# Side-chain changes at a nanobody interface with a DUF402 protein

An arginine on one of the target's strands stood out at this site, engaging the nanobody's CDR3 through both backbone hydrogen bonds and a salt bridge. The target was a DUF402 domain-containing protein from Mycobacteriales, possibly a single domain of it. All structures and binding effects described here were computed, and none was measured.

Target sequence: MTNTDNKGFVRPVLEYRATEYGLYMSRTADHPRFSHLETWLLPSLGLRANIFHFTAGHRVRQRLYLDVGRFHGPDDHGRWHALDWYLDLIDVPGTPLELIDVDELFDAHAAGLVSTAEATDAVAIAVRALTGAAITGGIQTWLDSQAGEPLTWLDRP

Starting nanobody (VHH): QVQLQESGGGLVQPGGSLRLSCAASGLTSSKNFMSWYRQAPGKERELVATTFAPFGLTQYADSVKGRFTISRDNAKNTVSLQMNSLKPEDTAVYYCNLFRALLLGDFNYWGQGTQVTVSS

The predicted pose of the binder on its target:
Amino acid sequence: MTNTDNKGFVRPVLEYRATEYGLYMSRTADHPRFSHLETWLLPSLGLRANIFHFTAGHRVRQRLYLDVGRFHGPDDHGRWHALDWYLDLIDVPGTPLELIDVDELFDAHAAGLVSTAEATDAVAIAVRALTGAAITGGIQTWLDSQAGEPLTWLDRP
Amino acid sequence: QVQLQESGGGLVQPGGSLRLSCAASGLTSSKNFMSWYRQAPGKERELVATTFAPFGLTQYADSVKGRFTISRDNAKNTVSLQMNSLKPEDTAVYYCNLFRALLLGDFNYWGQGTQVTVSS
């Protein structure tokens, strides 16, 4: 069992796929109740979509967690860059897409960690996603439409 | 850098109650698991309770279900453990843990621990 004190460690990547519209990655996790993470980084949308896969004793199906921010890549060294702008959107099947952590954005702005322009962009991104999900009938439907094809997740056959 | 400060440990009689608290400091979002682990002398560290704030999820070890309650204040990144109906076998050092899942890896942060002793 591996553990870190104040630094992360790299987990084995299960799948990595770069496309013209974003980066897909999946990996295992080191937590008793969380088995692996799937992520789509979607630079043109300002979104990073995640599925947290909890272990067998806890059934959380099709729960997307979206981070709002600035994402881009790859750079000259093949790296992808991410700035987290604090706002998050939570998709729970059967409920409307929910915006959370508005207080974290305002706390970060008050602390000088994000500019007014960046905070404005974060809100605009969140509103576009909320509006898109409402119009198309779901955040996954909207994301697929923006990518021009269905996004691939490990739990799809 | 994230730091965790535990408080609330002590000596209590069987059947008594204690409330542990843990505050996270640093530039920490609520997108994380906050957990209590414990380690009794001669035993391995074990998960007692965990919560993942974005989904409001909580889980407990079977040995504490119905007696312990984890709760979280997302605005302060503080997690508490209300421990009721304490038994001698609950005697251990209790550790606060914050777990963050990032794209390429996981970060674990640990407090220094607080002693809970249940004895007559």
């Amino acid at each position: 069992m591996t553990n870190t004190d104040n630094k992360g460690f790299v987990r084995p990547v299960l799948e990595y796929r770069a496309t013209e519209y974003g980066l897909y990655m999946s990996r295992t996790a080191d937590h008793p109740r969380f088995s692996h993470l799937e992520t789509w980084l979607l630079p043109s949308l300002g979104l990073r979509a995640n599925i947290f896969h909890f272990t067998a004793g806890h059934r959380v199906r099709q729960r997307l967690y979206l981070d709002v921010g600035r994402f881009h890549g790859p750079d000259d060294h093949g790296r992808w860059h991410a700035l987290d702008w604090y706002l998050d959107l939570i998709d729970v099947p059967g409920t409307p897409l929910e915006l959370i952590d508005v207080d974290e954005l305002f706390d970060a702005h008050a602390a000088g960690l994000v500019s007014t322009a960046e905070a404005t962009d974060a809100v605009a991104i969140a509103v576009r996603a909320l509006t898109g999900a409402a119009i198309t009938g779901g955040i996954q439907t909207w994301l697929d439409s923006q990518a021009g094809e269905p996004l691939t997740w490990l739990d799809r056959p | 850098q994230v730091q965790l400060q535990e408080s609330g440990g002590g000596l209590v009689q069987p059947g008594g109650s204690l409330r542990l608290s843990c505050a996270a400091s640093g530039l920490t979002s609520s997108k994380n698991f906050m957990s209590w682990y414990r380690q009794a002398p001669g035993k391995e560290r074990e998960l007692v309770a965990t919560t993942f704030a974005p989904f409001g999820l909580t889980q407990y070890a079977d040995s504490v279900k119905g007696r312990f309650t984890i709760s979280r204040d997302n605005a302060k990144n503080t997690v508490s453990l209300q421990m009721n109906s304490l038994k001698p076998e609950d005697t251990a050092v209790y550790y606060c843990n914050l777990f963050r899942a990032l794209l390429l890896g996981d970060f674990n942060y640990w407090g220094q621990g607080t002693q809970v002793t249940v004895s007559s």

Numbering runs sequentially along each chain and follows no antibody scheme. The arginine was target R27. Elsewhere, binder CDR1 and CDR2 lay against target H31, F34, F52, F54 and Y65. Every change was made in the binder, on the running best, which was initially the starting design.

## Trial 1: S30K/F52Q

Binder S30 in CDR1 grazed target D101 and E104, while binder F52 in CDR2 packed against target F52 and F54. The variant was a far poorer predicted binder. It had no reliable pose, so its contacts were unknown. A polar glutamine probably suited the aromatic patch badly, although the lysine may have contributed.

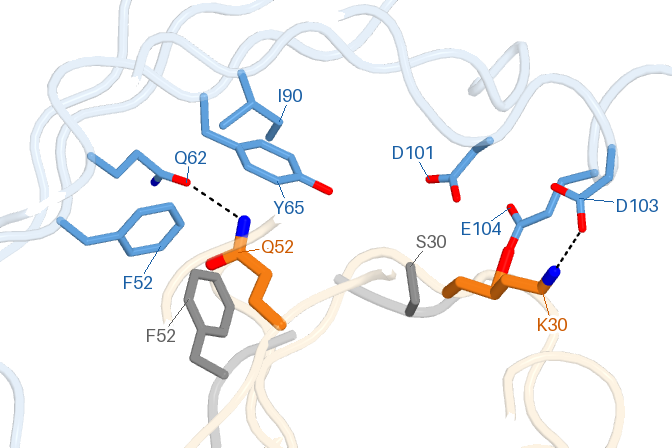
S30K/F52Q near target F52, Y65, D101 and E104, with old side chains gray, new ones orange and target residues blue. The close-ups each come from a single predicted structure, whose polar contacts are dashed; some don't hold up in repeat predictions, and the text doesn't count them.

## Trial 2: L102Y/G105S/Y109K

In CDR3, binder L102 and G105 hydrogen-bonded through their backbones to target R27, and binder Y109 rested on target N6. Predicted binding was essentially unchanged, and the starting design was retained. Both backbone bonds survived, as main-chain interactions often do when side chains change. The serine added packing on target G8, F9 and V10, while the lysine made no lasting contact, so a gain and a loss may have cancelled.

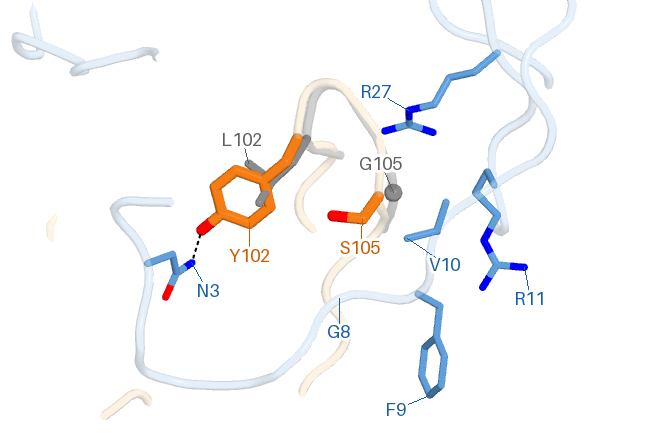
G105S/L102Y beside target G8, F9, V10 and R27.

## Trial 3: P54Y/D106W/N108S

Binder P54 in CDR2 lay on target Y65, and binder N108 brushed target D5, N6 and D30. Binder D106 formed the salt bridge with target R27 and hydrogen-bonded to the backbones of target F9 and D30. The combination was computed to be strongly unfavorable. No dependable pose emerged. Replacing the arginine's charge partner with a bulky, neutral ring was a plausible cause, but was not tested alone.

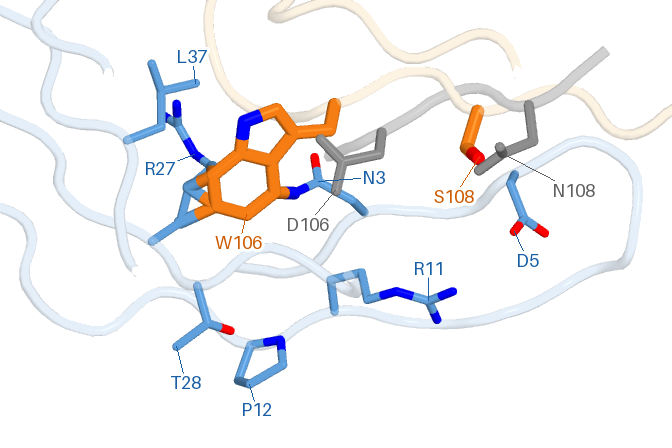
D106W/N108S with target D5, R11 and R27.

## Trial 4: F33V/P54W/F107H

Binder F33 in CDR1 packed against target H31, F34 and F54, binder P54 against target Y65, and binder F107 against target G8. This variant underperformed in silico. The histidine kept its contact and the tryptophan added target F52, but the valine no longer reached target F54. Binder F55 also came away from target Y65. A new salt bridge from binder K31 to target D88 was among the gains, which apparently did not offset the disturbed aromatic packing.

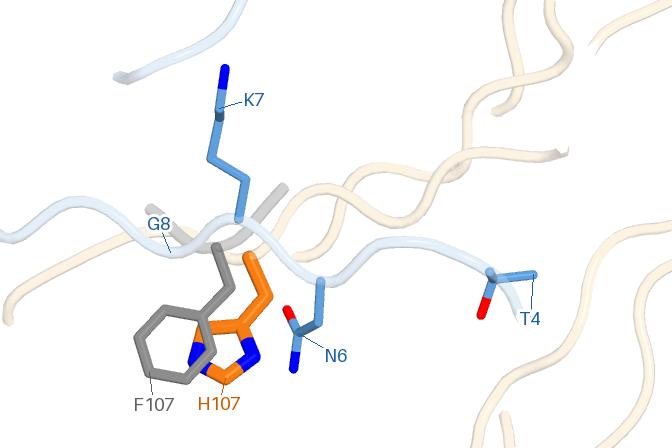
F107H near target N6, K7 and G8.

## Trial 5: D106S/Y109A

These changes replaced binder D106, the partner of target R27, and binder Y109, which touched target N6. The result was a much poorer predicted binder. Its placement could not be modelled with confidence. Since the N6 contact had been lost without net cost in trial 2, the missing carboxylate was the likelier explanation.

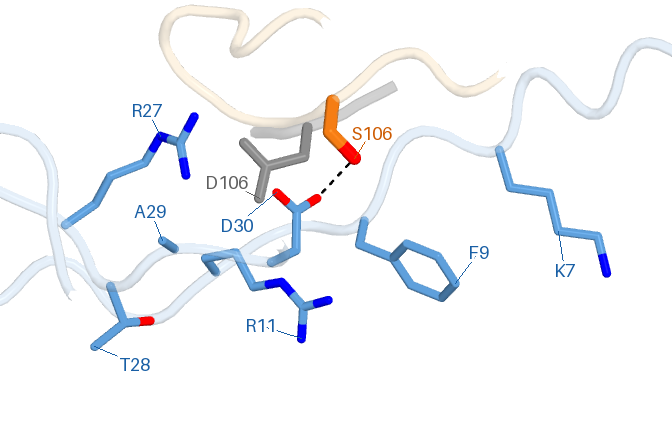
D106S with target F9, R27 and D30.

## Trial 6: L102F/D106S

Binder L102 and D106 both engaged target R27, through the backbone and a salt bridge respectively. The pair underperformed severely in silico. Again there was no trustworthy pose. Position 102 had accepted an aromatic ring in trial 2, which pointed toward D106S: serine can form hydrogen bonds but cannot balance an arginine's charge.

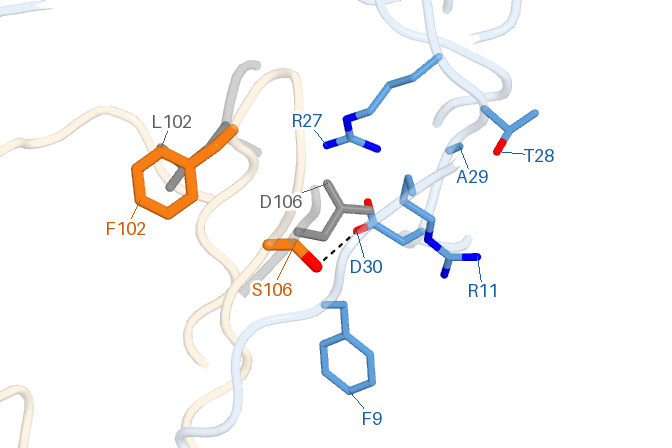
D106S/L102F near target F9, R11, R27 and D30.

## Trial 7: K31M/L104F/N108S

Binder K31 packed on target Y65 and formed a salt bridge with target D67, but sat near the like charge of target R48. Binder L104 touched target M25 and paired with the backbone of target R11, while binder N108 was peripheral. The changes were computed to be roughly neutral and were not kept. Methionine packed on target F52 and Y65, phenylalanine preserved the leucine's contacts, and serine only skimmed target F9. Relief of the repulsion and the added packing may have balanced the lost salt bridge.

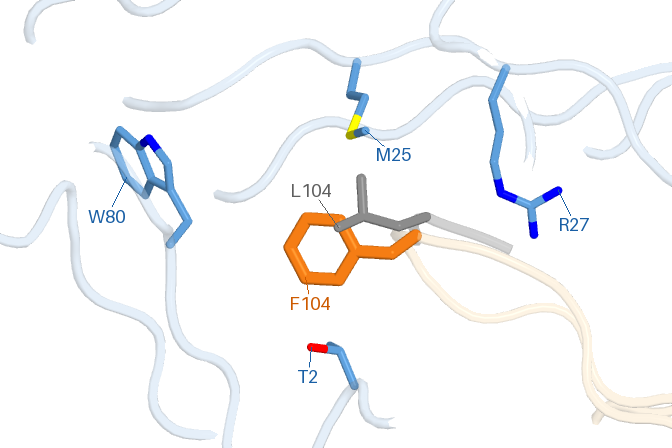
L104F beside target M25 and R27.

## Trial 8: L27D/F52I

Binder L27 in CDR1 had no persistent target contact, and binder F52 lay against target F52 and F54. The variant was a better predicted binder and became the running best. The aspartate also stayed clear of the target. Isoleucine touched only target F54, while binder F33 gained contact with target F52, so the smaller hydrophobe may have let its neighbor settle. However, CDR3 lost backbone bonds to target F9 and R11, and the contacts did not clearly explain the gain.

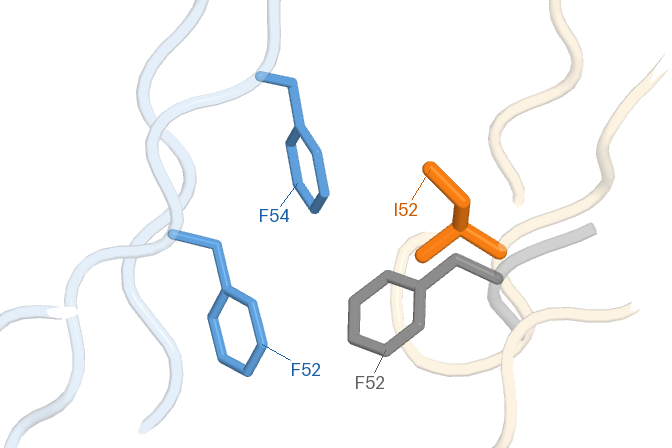
F52I against target F52 and F54.

## Trial 9: F99Y/A101I/F107Y

In CDR3, binder F99 packed on target D30, H31 and F34, binder A101 on target F34, and binder F107 now on target N6. The variant outperformed the running best by a wide margin in silico and replaced it.

The pose shifted. Binder Y99 kept the earlier packing, added target V10 and hydrogen-bonded to the backbone of target D30, presumably through its new hydroxyl. Binder I101 spanned target F34 and F52, and binder Y107 lay on target G8 and F9. Binder G105 lost its bond to target R27, but in this design binder D106 and N108 paired with the backbones of target V10 and G8. Fuller hydrophobic packing and the added tyrosine bond probably helped, though no single change could be credited.

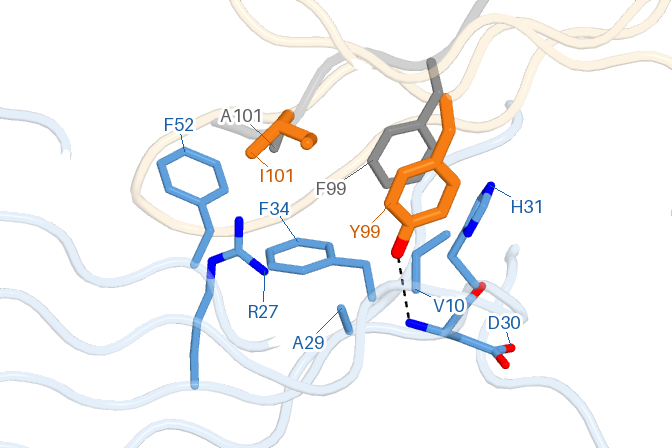
F99Y/A101I with target V10, D30, H31, F34 and F52.

## Trial 10: L57N/L104M/Y107L

Binder L57 in CDR2 packed against target F54, V60 and R63, binder L104 now only skirted the surface around target M25, and binder Y107 covered target G8 and F9. Together the changes were computed to be highly unfavorable. Asparagine exchanged the packing for a hydrogen bond to target R63, and leucine lay on target K7 and G8. Methionine restored contacts with target M25 and R11, but the backbone pairing with target V10 and G8 disappeared. That loss and the weaker CDR2 packing likely outweighed the gains.

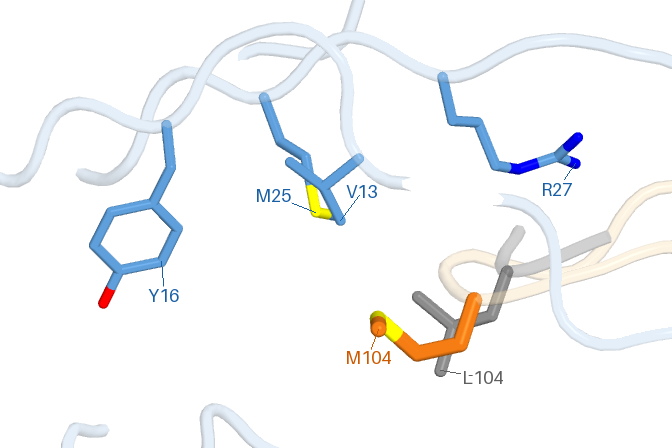
L104M near target Y16, M25 and R27.

## Trial 11: L57F/Y99K/L102F

Binder L57 touched target F54, V60 and R63, binder Y99 engaged target V10, D30, H31 and F34, and binder L102 bonded to target R27. This was a far poorer predicted binder. The model gave no credible pose. Lysine could not supply the ring packing of tyrosine, a plausible cause, although either new phenylalanine might also have interfered.

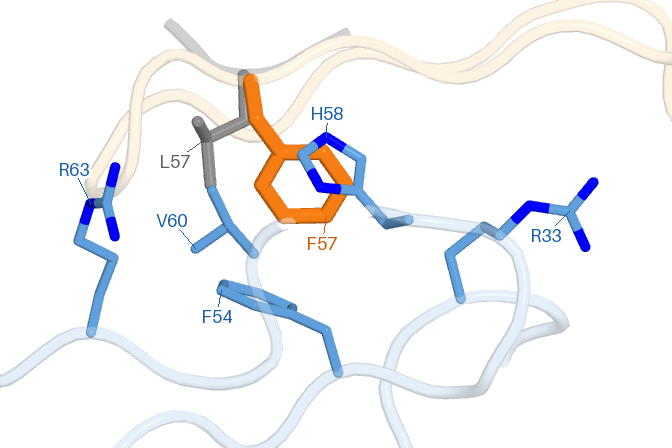
L57F with target F54, H58, V60 and R63, the variant overlaid on the earlier design's pose.

## Trial 12: F55L/G105V

Binder F55 in CDR2 packed among target F52, F54, R63, Y65 and I90, whereas binder G105 lay loosely by target F9, V10, P12 and R27. The variant underperformed heavily in silico. In a shifted pose, leucine retained only target Y65, and valine packed on target G8 and V10. The smaller side chain probably underfilled the aromatic patch, and replacing glycine may also have constrained CDR3.

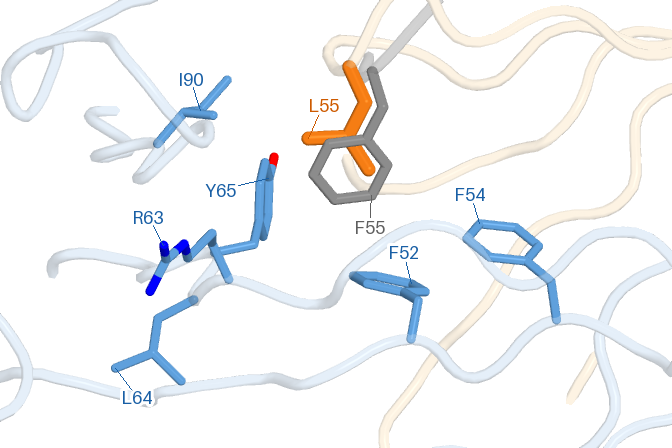
F55L among target F52, F54, R63, Y65 and I90.

## Trial 13: L103H/D106I

Binder L103 packed on target M25 and T39 and bonded to target R27 through its backbone. Binder D106 held target V10 and the salt bridge to R27. The computed effect was strongly unfavorable. As with every earlier replacement of D106, the pose could not be assigned reliably. The lost charge pair fitted that pattern, though a polar histidine may also have suited the methionine surface poorly.

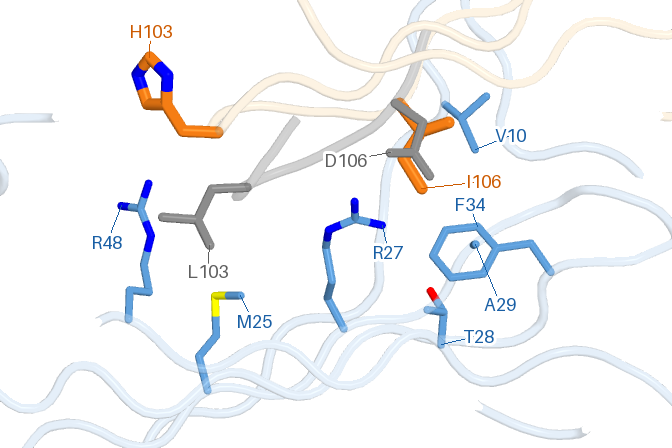
L103H/D106I near target V10, M25 and R27, the variant overlaid on the earlier design's pose.

## Trial 14: Y99D/L104I/Y107G

Binder Y99 lay on target V10, D30, H31 and F34, binder L104 made glancing contacts, and binder Y107 rested on target G8 and F9. A much poorer predicted binder resulted. Its pose was uncertain. Removing both rings probably cost substantial packing, and an aspartate at position 99 might have been repelled by target D30.

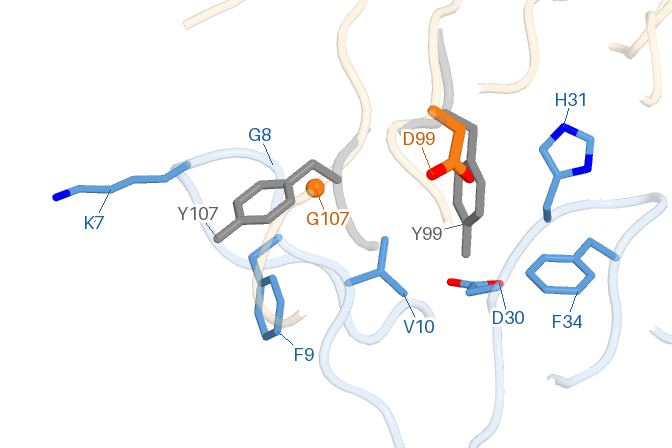
Y99D/Y107G with target G8, F9, D30, H31 and F34, the variant overlaid on the earlier design's pose.

## Trial 15: S30D/F33V/Y107G

Binder S30 grazed target Y65, binder F33 packed on target H31, R33, F34 and F54, and binder Y107 on target G8 and F9. The set was computed to be markedly unfavorable. The pose moved, with the aspartate close to the like charges of target D101 and E104. Valine reached only target H31 and F34, glycine made no stable contact, and the backbone pairing with target V10 and G8 was lost. Repulsion and reduced packing could each have contributed.

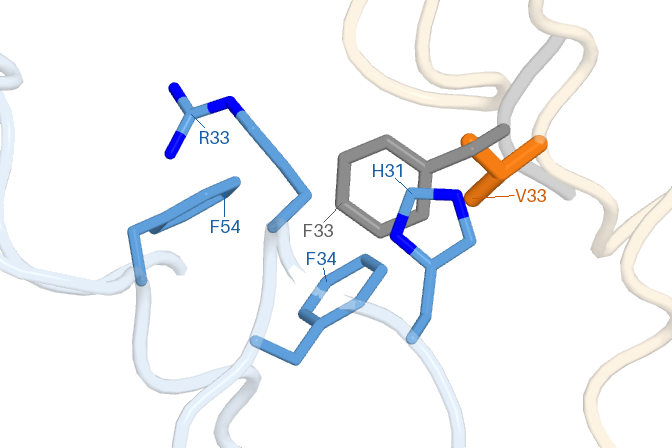
F33V beside target H31, R33, F34 and F54.

## Trial 16: T50P/L102I/L104T

Binder T50 in CDR2 packed on target H31 and R33, binder L102 bonded to target R27, and binder L104 lay loosely near target M25. The variant greatly underperformed in silico. It adopted a different pose, in which proline had no consistent contact and isoleucine and threonine made only marginal ones around target R27. Proline lacks a backbone NH and may have distorted the start of CDR2, while the β-branched residues may have altered CDR3.

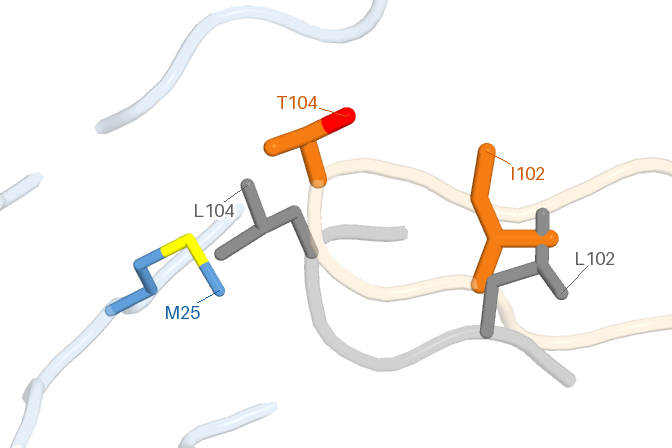
L104T/L102I near target M25, the old binder overlaid on the new pose.

## The final design

The best design overall came from trial 9 and carried L27D/F52I/F99Y/A101I/F107Y. It was a far better predicted binder than the start, with a confidently modelled interface.

Final sequence: QVQLQESGGGLVQPGGSLRLSCAASGDTSSKNFMSWYRQAPGKERELVATTIAPFGLTQYADSVKGRFTISRDNAKNTVSLQMNSLKPEDTAVYYCNLYRILLLGDYNYWGQGTQVTVSS

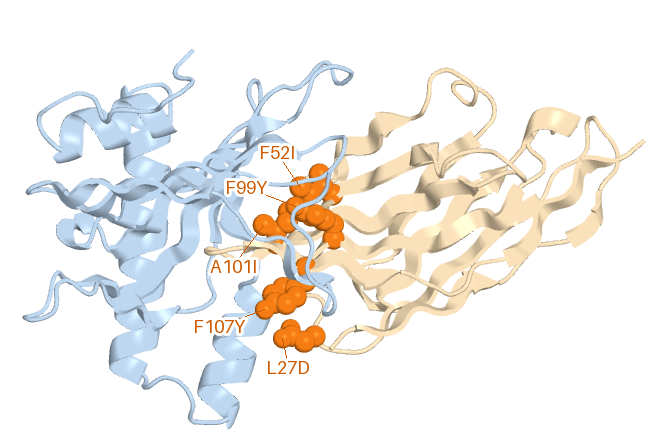
The final complex, with the target pale blue, the binder pale orange and side chains that differ from the start as orange spheres.

## What the target wants from a binder

Because changes were always combined, preferences at single positions remained inferences. Around target R27, the predictions favored an aspartate at binder position 106, backbone hydrogen bonds from positions 102 and 103, and leucine at 103 against target M25. They favored tyrosine at 99 by target D30 and H31, isoleucine at 101 across target F34 and F52, and tyrosine at 107 over target G8 and F9, flanked by backbone pairing.

Against the aromatic patch of target F34, F52, F54 and Y65, they favored hydrophobic side chains: phenylalanine at binder positions 33 and 55, isoleucine at 52 and leucine at 57. Binder position 31 accepted lysine or methionine in the starting background.

The predictions argued against removing the charge at binder position 106, shrinking the rings at 33, 55 or 107, and placing a charge at 99. Polar residues at 52, 57 or 103, proline at 50, and an acid at 30 near target D101 and E104 also appeared only in poorer predicted binders.